# Side-chain requirements of a minibinder against an MD-2-related lipid-recognition protein

The target is an MD-2-related lipid-recognition domain-containing protein from the melanogaster group of fruit flies: MEDGKEMYLVLSILIFYSVMETNSLFEFTNINCTSIDINVGEYEYCYLKSINRTYKYVSGKYKLHQTSISSVKLTFMMWKRLNGYKPFLFNVTVDACKFLKNPKSSPVIKYIYESFTTYSNMNHSCPFSGDVIIDKLPVGFLNHRATEILPIPEGSYLIEFHFSSLNSSFARTQVFFTIS

The starting design is a minibinder of 73 residues: MTKKEQILAKTKELAEKYKDDKELLKHILFAGIIFKMKAEQLENNPDGSVEIDPDLTSLEGLDKLVEAFKKDL

Predicted complex (target, then binder):
């Protein structure tokens, strides 16, 4: 127990040191949204907006055409651009509705969820019966999370959110970003 | 030691070994934290509602990943 506590303290120091030393910067570079099954729903909009060099945001709206979905599997996949895009650490599939009932049980998913939930209407348990909205998620908020809370190494990345129900894909969001 | 504690101890070992290579060190620390979080997630969800490749939560998997970083970075 004492050794585990000491290890957490050491990691906290290293994370703090990395933030002070690197001065890393998160930037959105692209977003791509695909409505795979339009009977389930479709993206009304999905874009990256650049106001100036330091203020960019992403916004998206997914219109659900059904009254509700009985279950949703969410797959998080992340790639790092090296010699081509290669898988990078995050390959996790989760029952989204079960996660929303108890987010603390799923630390990886919770970390990603907290990266956008403040700027969304997704802060509630299933069912979802209306539009799913992320409104002006700013680069500054993600920069804090990506460089102070969980410091991501410098590089170019793609993170993909793939949504399916009963083994049938219906939506995909791809977010491209850099840490420099 | 718990699985997540084993992962953190291994991460510290690897970080000490490669402390002079800052880029590699950053990748080691990040990977170790993610492996620890994924191990915790599996422990908390024994009913199979979370699916993760076991090689992405094992000590051997972390070693293999660091060797890949050494090659690609």
């Amino acid at each position: 127990m004492e050794d585990g506590k000491e290890m957490y303290l050491v990691l906290s120091i290293l994370i703090f040191y990395s933030v002070m030393e690197t001065n890393s910067l998160f930037e959105f570079t692209n977003i791509n949204c695909t409505s795979i099954d339009i009977n389930v729903g479709e993206y009304e909009y999905c874009y990256l907006k650049s106001i100036n060099r330091t203020y960019k945001y992403v916004s998206g709206k997914y219109k659900l055409h059904q009254t509700s979905i009985s279950s949703v599997k969410l797959t998080f996949m992340m790639w790092k651009r090296l010699n081509g895009y290669k898988p990078f650490l995050f390959n996790v599939t989760v029952d989204a509705c079960k996660f929303l009932k108890n987010p603390k049980s799923s630390p990886v998913i919770k970390y990603i969820y907290e990266s956008f939930t403040t700027y969304s209407n997704m802060n509630h348990s299933c069912p979802f019966s209306g539009d799913v909205i992320i409104d002006k998620l700013p680069v500054g908020f993600l920069n804090h999370r990506a460089t102070e809370i969980l410091p991501i190494p410098e590089g170019s990345y793609l993170i993909e959110f793939h949504f399916s129900s009963l083994n049938s894909s219906f939506a995909r969001t791809q977010v491209f970003f850099t840490i420099s | 030691m718990t699985k997540k504690e084993q992962i953190l101890a291994k991460t510290k070992e690897l970080a000490e070994k490669y402390k002079d290579d800052k880029e590699l060190l950053k990748h080691i620390l990040f990977a170790g934290i993610i492996f620890k979080m994924k191990a915790e997630q599996l422990e908390n969800n024994p009913d199979g509602s979370v699916e993760i490749d076991p090689d992405l939560t094992s000590l051997e998997g972390l070693d293999k990943l660091v060797e890949a970083f050494k090659k690609d970075l």

In the starting complex, binder helix 2 crosses a hydrophobic patch formed by target F88–F90 and L150–P153 and continues to target S105–I109. The binder's following loop and short strand run beside target V92–K98, while its helix 3 also covers target F88 and L89.

All structures and effects described here are computed predictions, plausible but untested by experiment. Each variant is compared with its parent, the best design up to that point.

## The ends of the helices and the strand edge

The Q41E variant ranks level with the parent and is not kept. Late in helix 2, the glutamine hydrogen-bonds to the backbone of target V108 and I109. Glutamate keeps the V108 bond and exchanges the other for one to target S106, apparently an even trade.

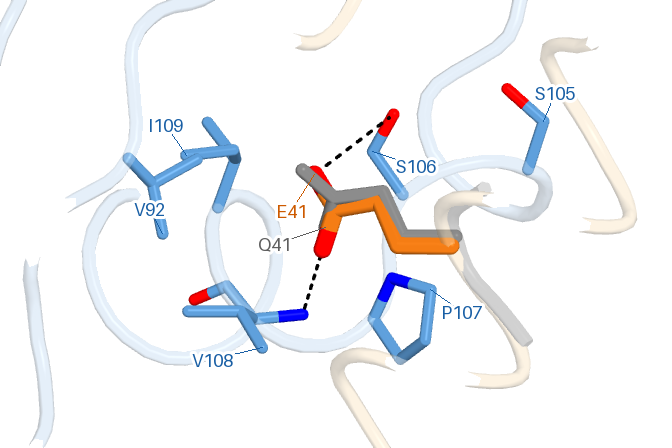
Q41E beside target S106, P107, V108 and I109, with the old side chain in gray, the new one in orange and target residues in blue. Throughout, dashed lines are the polar contacts of just the one model drawn; the text goes by what most predictions agree on, which may be fewer bonds.

K12I, in helix 1, leaves the ranking essentially unchanged. The lysine has no lasting partner, whereas isoleucine lies against target Y8 and L11, and binder M1 and A9 also reach Y8. This added contact brings no evident benefit, and the parent stands.

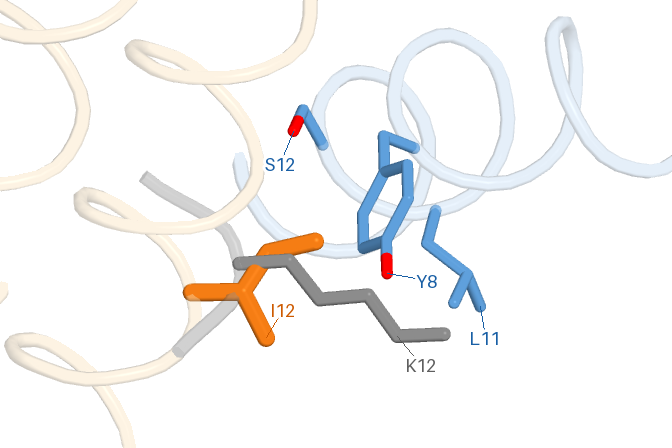
K12I with target Y8, L11 and S12.

With V50T, the binder is predicted to bind more tightly. The valine, in the binder's strand, only grazes target V92–V94 and S106; threonine hydrogen-bonds to the backbone of target T93. Elsewhere, binder M37 gains contact with target Y111, and binder N45 bonds to target K98. Threonine retains the branched shape that suits a strand, and its hydroxyl probably helps secure the pairing. This variant becomes the parent.

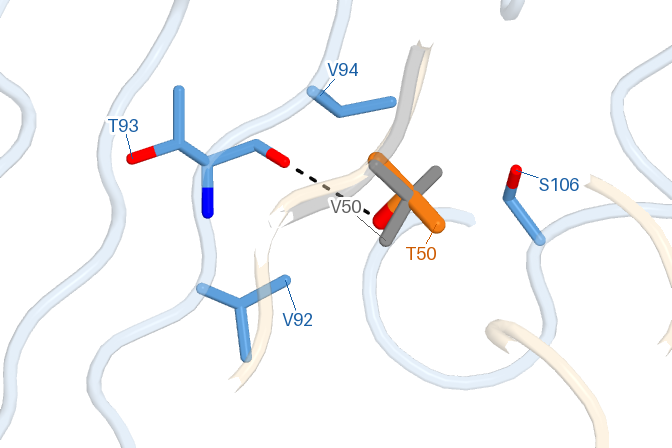
V50T beside target V92, T93, V94 and S106.

N45T, in the loop after helix 2, ranks lower and is discarded. Asparagine bonds to target K98 and the backbone of target S105, but threonine merely brushes S105 and S106. The bonds from binder S49 to target K98 and binder T50 to target T93 also disappear, suggesting that the asparagine positions the adjoining segment.

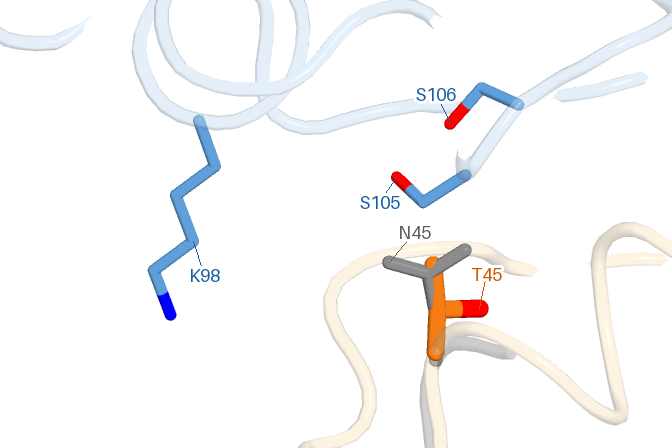
N45T with target K98, S105 and S106.

Repeated on the T50 parent, K12I again makes no appreciable difference to the score and is not adopted. In this parent, helix 1 lies along the target's N-terminal helix, with the lysine against target S12. Isoleucine meets target L11 instead. Binder A9, L25 and L29 gain contacts while binder K4 and E5 leave target E6, changes that may cancel.

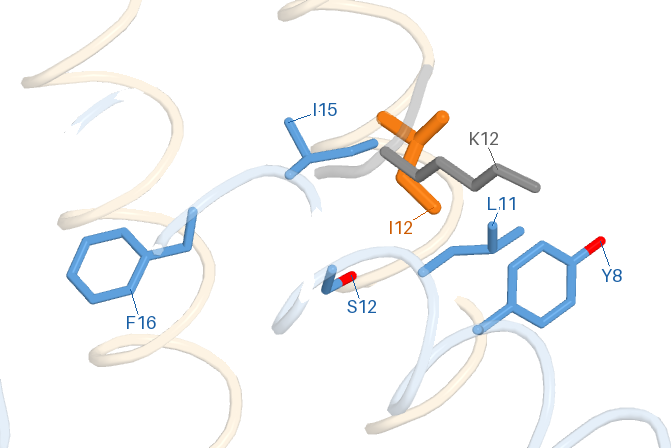
K12I among target Y8, L11, S12, I15 and F16.

The combination of L25K, S49L and E51P is far inferior by the score and is dropped. In helix 2, lysine gives up the leucine's packing against target F16 and M20. Leucine at binder position 49 still touches target D95 but loses the serine's backbone pairing with it and the bond to target K98. Proline, which has no backbone NH to donate, loses the glutamate's pairing with target T93 and its salt bridge to target K73. A disrupted strand edge is a likely cause, although the three effects cannot be separated.

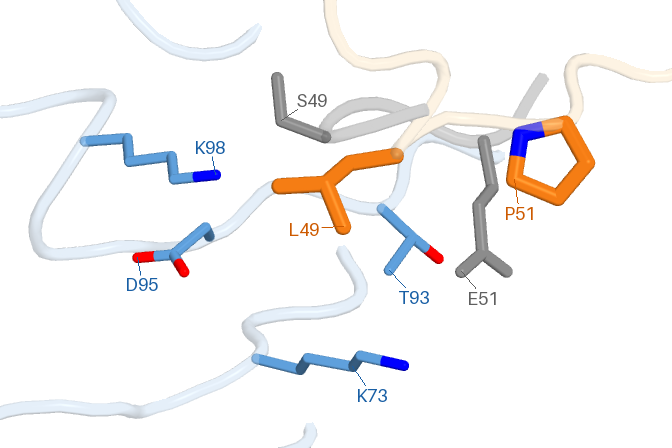
S49L and E51P with target K73, T93, D95 and K98.

## The helical face and the hydrophobic patch

Together, E16Q, L29E and I33L are predicted to bind much more weakly, so the parent is retained. Binder position 16 loses target F16, position 29 loses target F16 and Y17, and position 33 keeps target L150 but leaves target I13. A carboxylate is a poor substitute for leucine against aromatic rings, though any of these replacements may contribute.

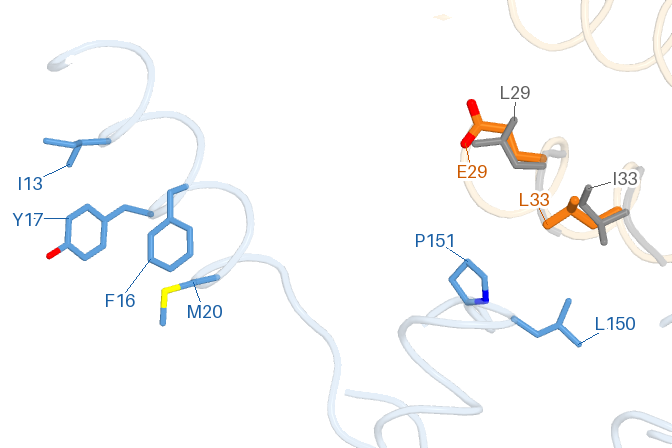
I33L and L29E near target I13, F16, Y17 and L150.

E43K scores about the same as the parent and is left aside. Neither side chain at this helix 2 position engages the target steadily, which presumably explains why the charge reversal is tolerated.

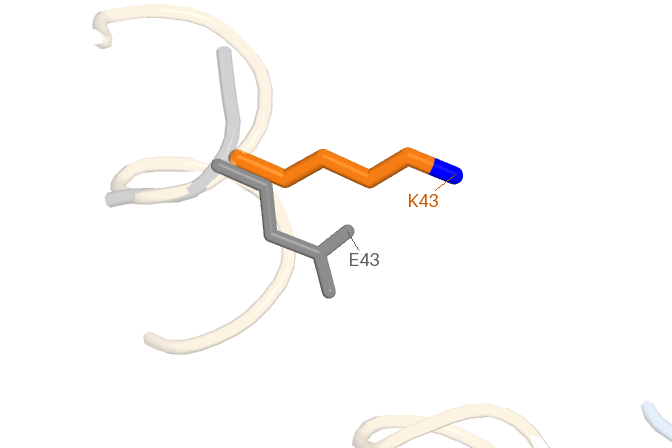
E43K, with no target residue near enough to be drawn.

A variant carrying K12E, I34M and K36I ranks lower and is not carried forward. Binder position 12 leaves target S12. Methionine preserves the isoleucine's contacts with target L89 and F90 and adds target L150. The salt bridge from binder K36 to target E6 is lost, as is that from binder K4. Poorer charge pairing may therefore outweigh the added packing, but no single replacement can be blamed.

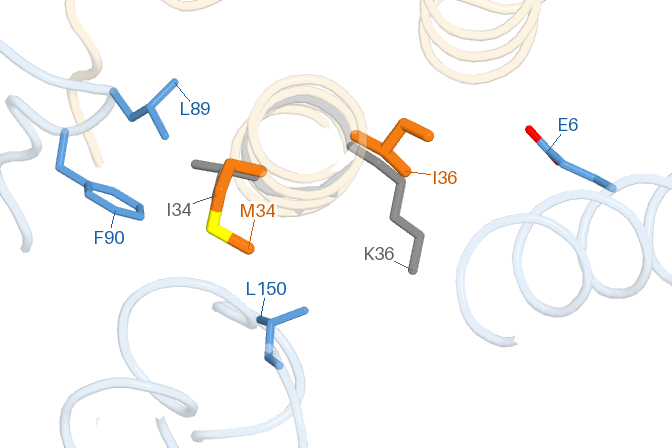
I34M and K36I with target E6, L89, F90 and L150.

F30I alone is predicted to weaken binding greatly and is rejected. From helix 2, the phenylalanine spans target F88–F90 and L150–P153, while its backbone bonds to target Y17. Isoleucine retains only target L89, L150, P151 and P153; the binder shifts, and helix 1 loses contacts. The large ring appears to anchor the binder in a space that isoleucine cannot fill.

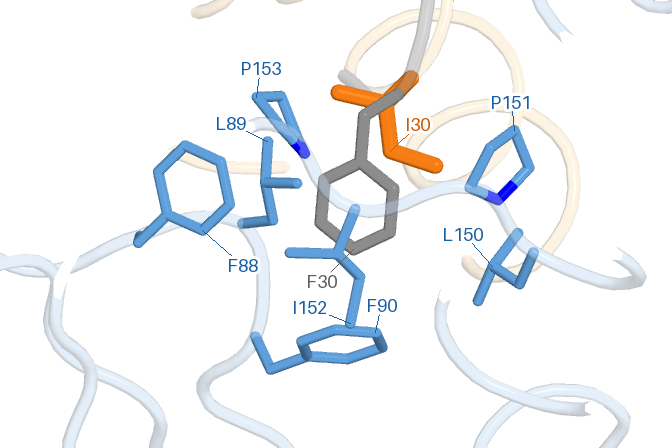
F30I among target F88–F90 and L150–P153.

A15I, in helix 1, ranks far below the parent and is not retained. Alanine sits against target F16, whereas isoleucine meets target L14 and I15, and binder A9, K12 and E16 lose their contacts with target L9, S12 and F16, respectively. The helices probably approach too closely here to accept a bulkier residue without rearranging.

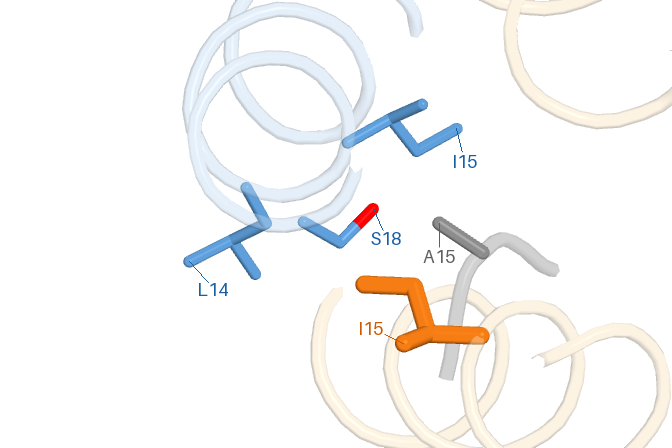
A15I in superposed designs, with target L14, I15 and S18.

Combining K12A, H27Y and L29Y gives a design that is inferior by the score, leaving the parent in place. Alanine loses target S12 and scarcely reaches target Y8. Binder Y27 remains against target F88 and P153 but touches target K80 without the histidine's hydrogen bond. Binder Y29 keeps target F16 and loses target Y17. The missing bond and reduced helix 1 contact are both possible causes.

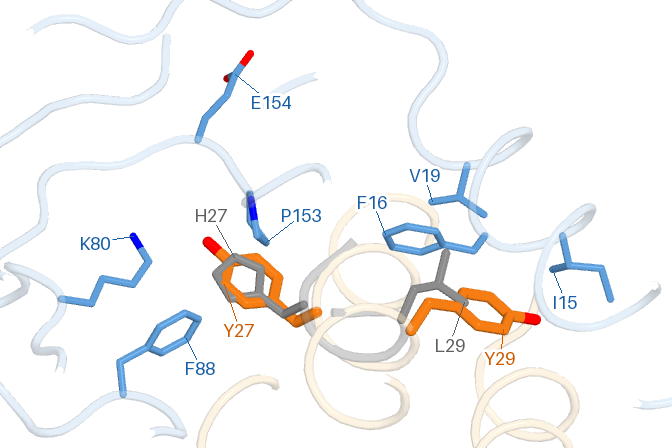
H27Y and L29Y with target F16, K80, F88 and P153.

Predicted binding is about unchanged by E5Q, which is not kept. Early in helix 1, glutamate rests against target K5 and E6; glutamine stays on E6 and bonds to the backbone of target E2. The negative charge seems dispensable here.

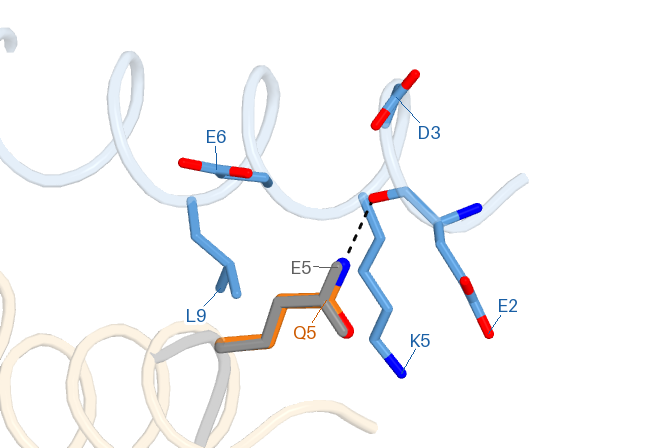
E5Q near target E2, K5 and E6.

I34R ranks far lower and is abandoned. The parent's isoleucine lies on target L89 and F90, but the variant cannot be placed reliably on the target, so its contacts are unknown. The cost of burying a charge in this nonpolar patch is a reasonable explanation.

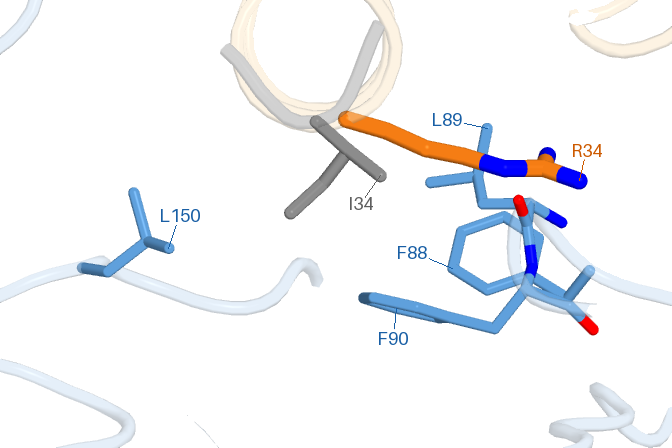
I34R overlaid on the parent complex, with target F88, L89, F90 and L150.

## The borders of the patch

The variant with K26R, K38H and F69W is superior by the score and becomes the parent. Arginine, early in helix 2, keeps the lysine's contacts with target M20 and P153 and adds a hydrogen bond to target T22. Histidine stays against target V108 but loses target V92 and the bond to the backbone of target L89. In helix 3, the larger tryptophan extends the contact with target F88 to L89.

Binder D53 also pairs with the backbone of target N91, and binder L56 settles on target L89 and F90, although binder F30, I33 and M37 lose some packing. Longer strand pairing and broader coverage of the patch may explain the gain, which belongs to the replacements as a group.

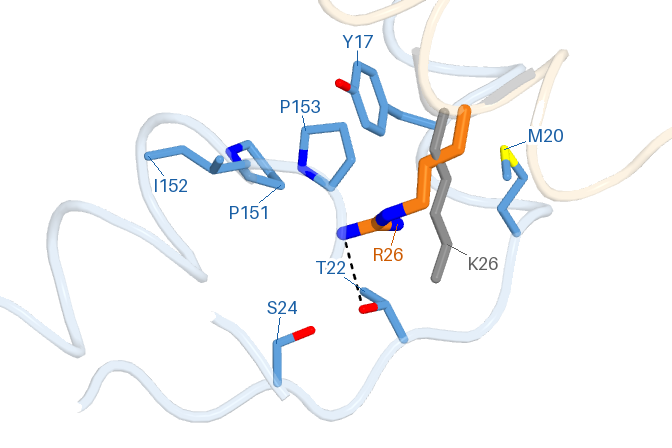
K26R with target M20, T22 and P153.

R26K, L29Y and Q41D together rank on a par with this parent and are not adopted. Lysine keeps target M20 but loses target T22 and P153. Tyrosine holds the leucine's partners, target F16 and Y17, and adds target I13. The shorter aspartate bonds to target S106 in place of the V108 backbone, and binder T50 loses its bond to target T93. Gains may offset losses, but neither R26 nor L29 of the binder appears indispensable.

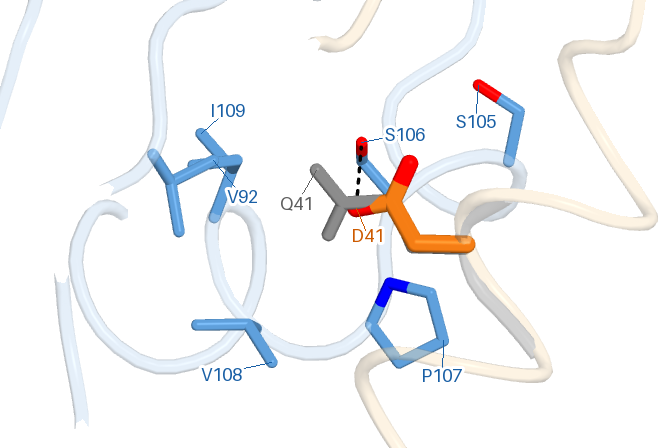
Q41D beside target S106, P107 and V108.

## What the target asks of a binder

The best design carries K26R, K38H, V50T and F69W and ranks far higher than the start: MTKKEQILAKTKELAEKYKDDKELLRHILFAGIIFKMHAEQLENNPDGSTEIDPDLTSLEGLDKLVEAWKKDL

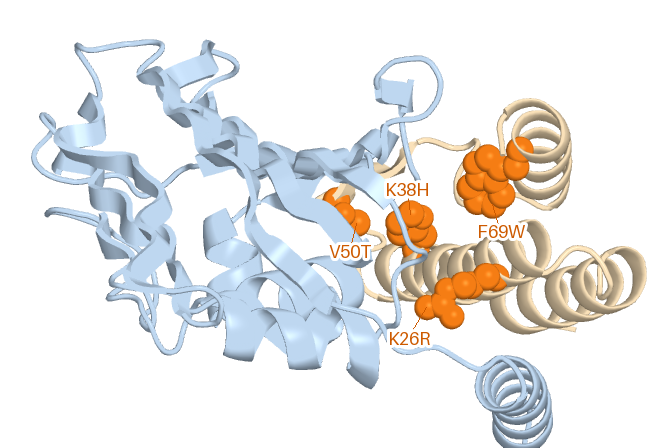
The whole final complex, with the target in pale blue, the binder in pale orange and side chains that differ from the start as orange spheres.

The predictions favor a hydrophobic centre on helix 2, with a large aromatic residue at binder position 30 bridging the target's L89 and P151 loops and a nonpolar residue at 34 against target L89 and F90. Facing target F16, they favor a small residue at binder position 15 and, less certainly, leucine or tyrosine at 29.

The strand edge is best served by hydrogen bonding, through asparagine at binder position 45, threonine at 50 and a backbone free to pair with target N91, T93 and D95. Binder H27, K36 and the set of R26, H38 and W69 have support only from combined replacements, while positions 5, 12, 41 and 43 tolerate the single changes tried.

The clearest predicted penalties come from removing the ring at binder position 30, enlarging 15 or placing arginine at 34. Proline in the strand and charges at 25 or 29 are also best avoided, although their individual costs remain unresolved.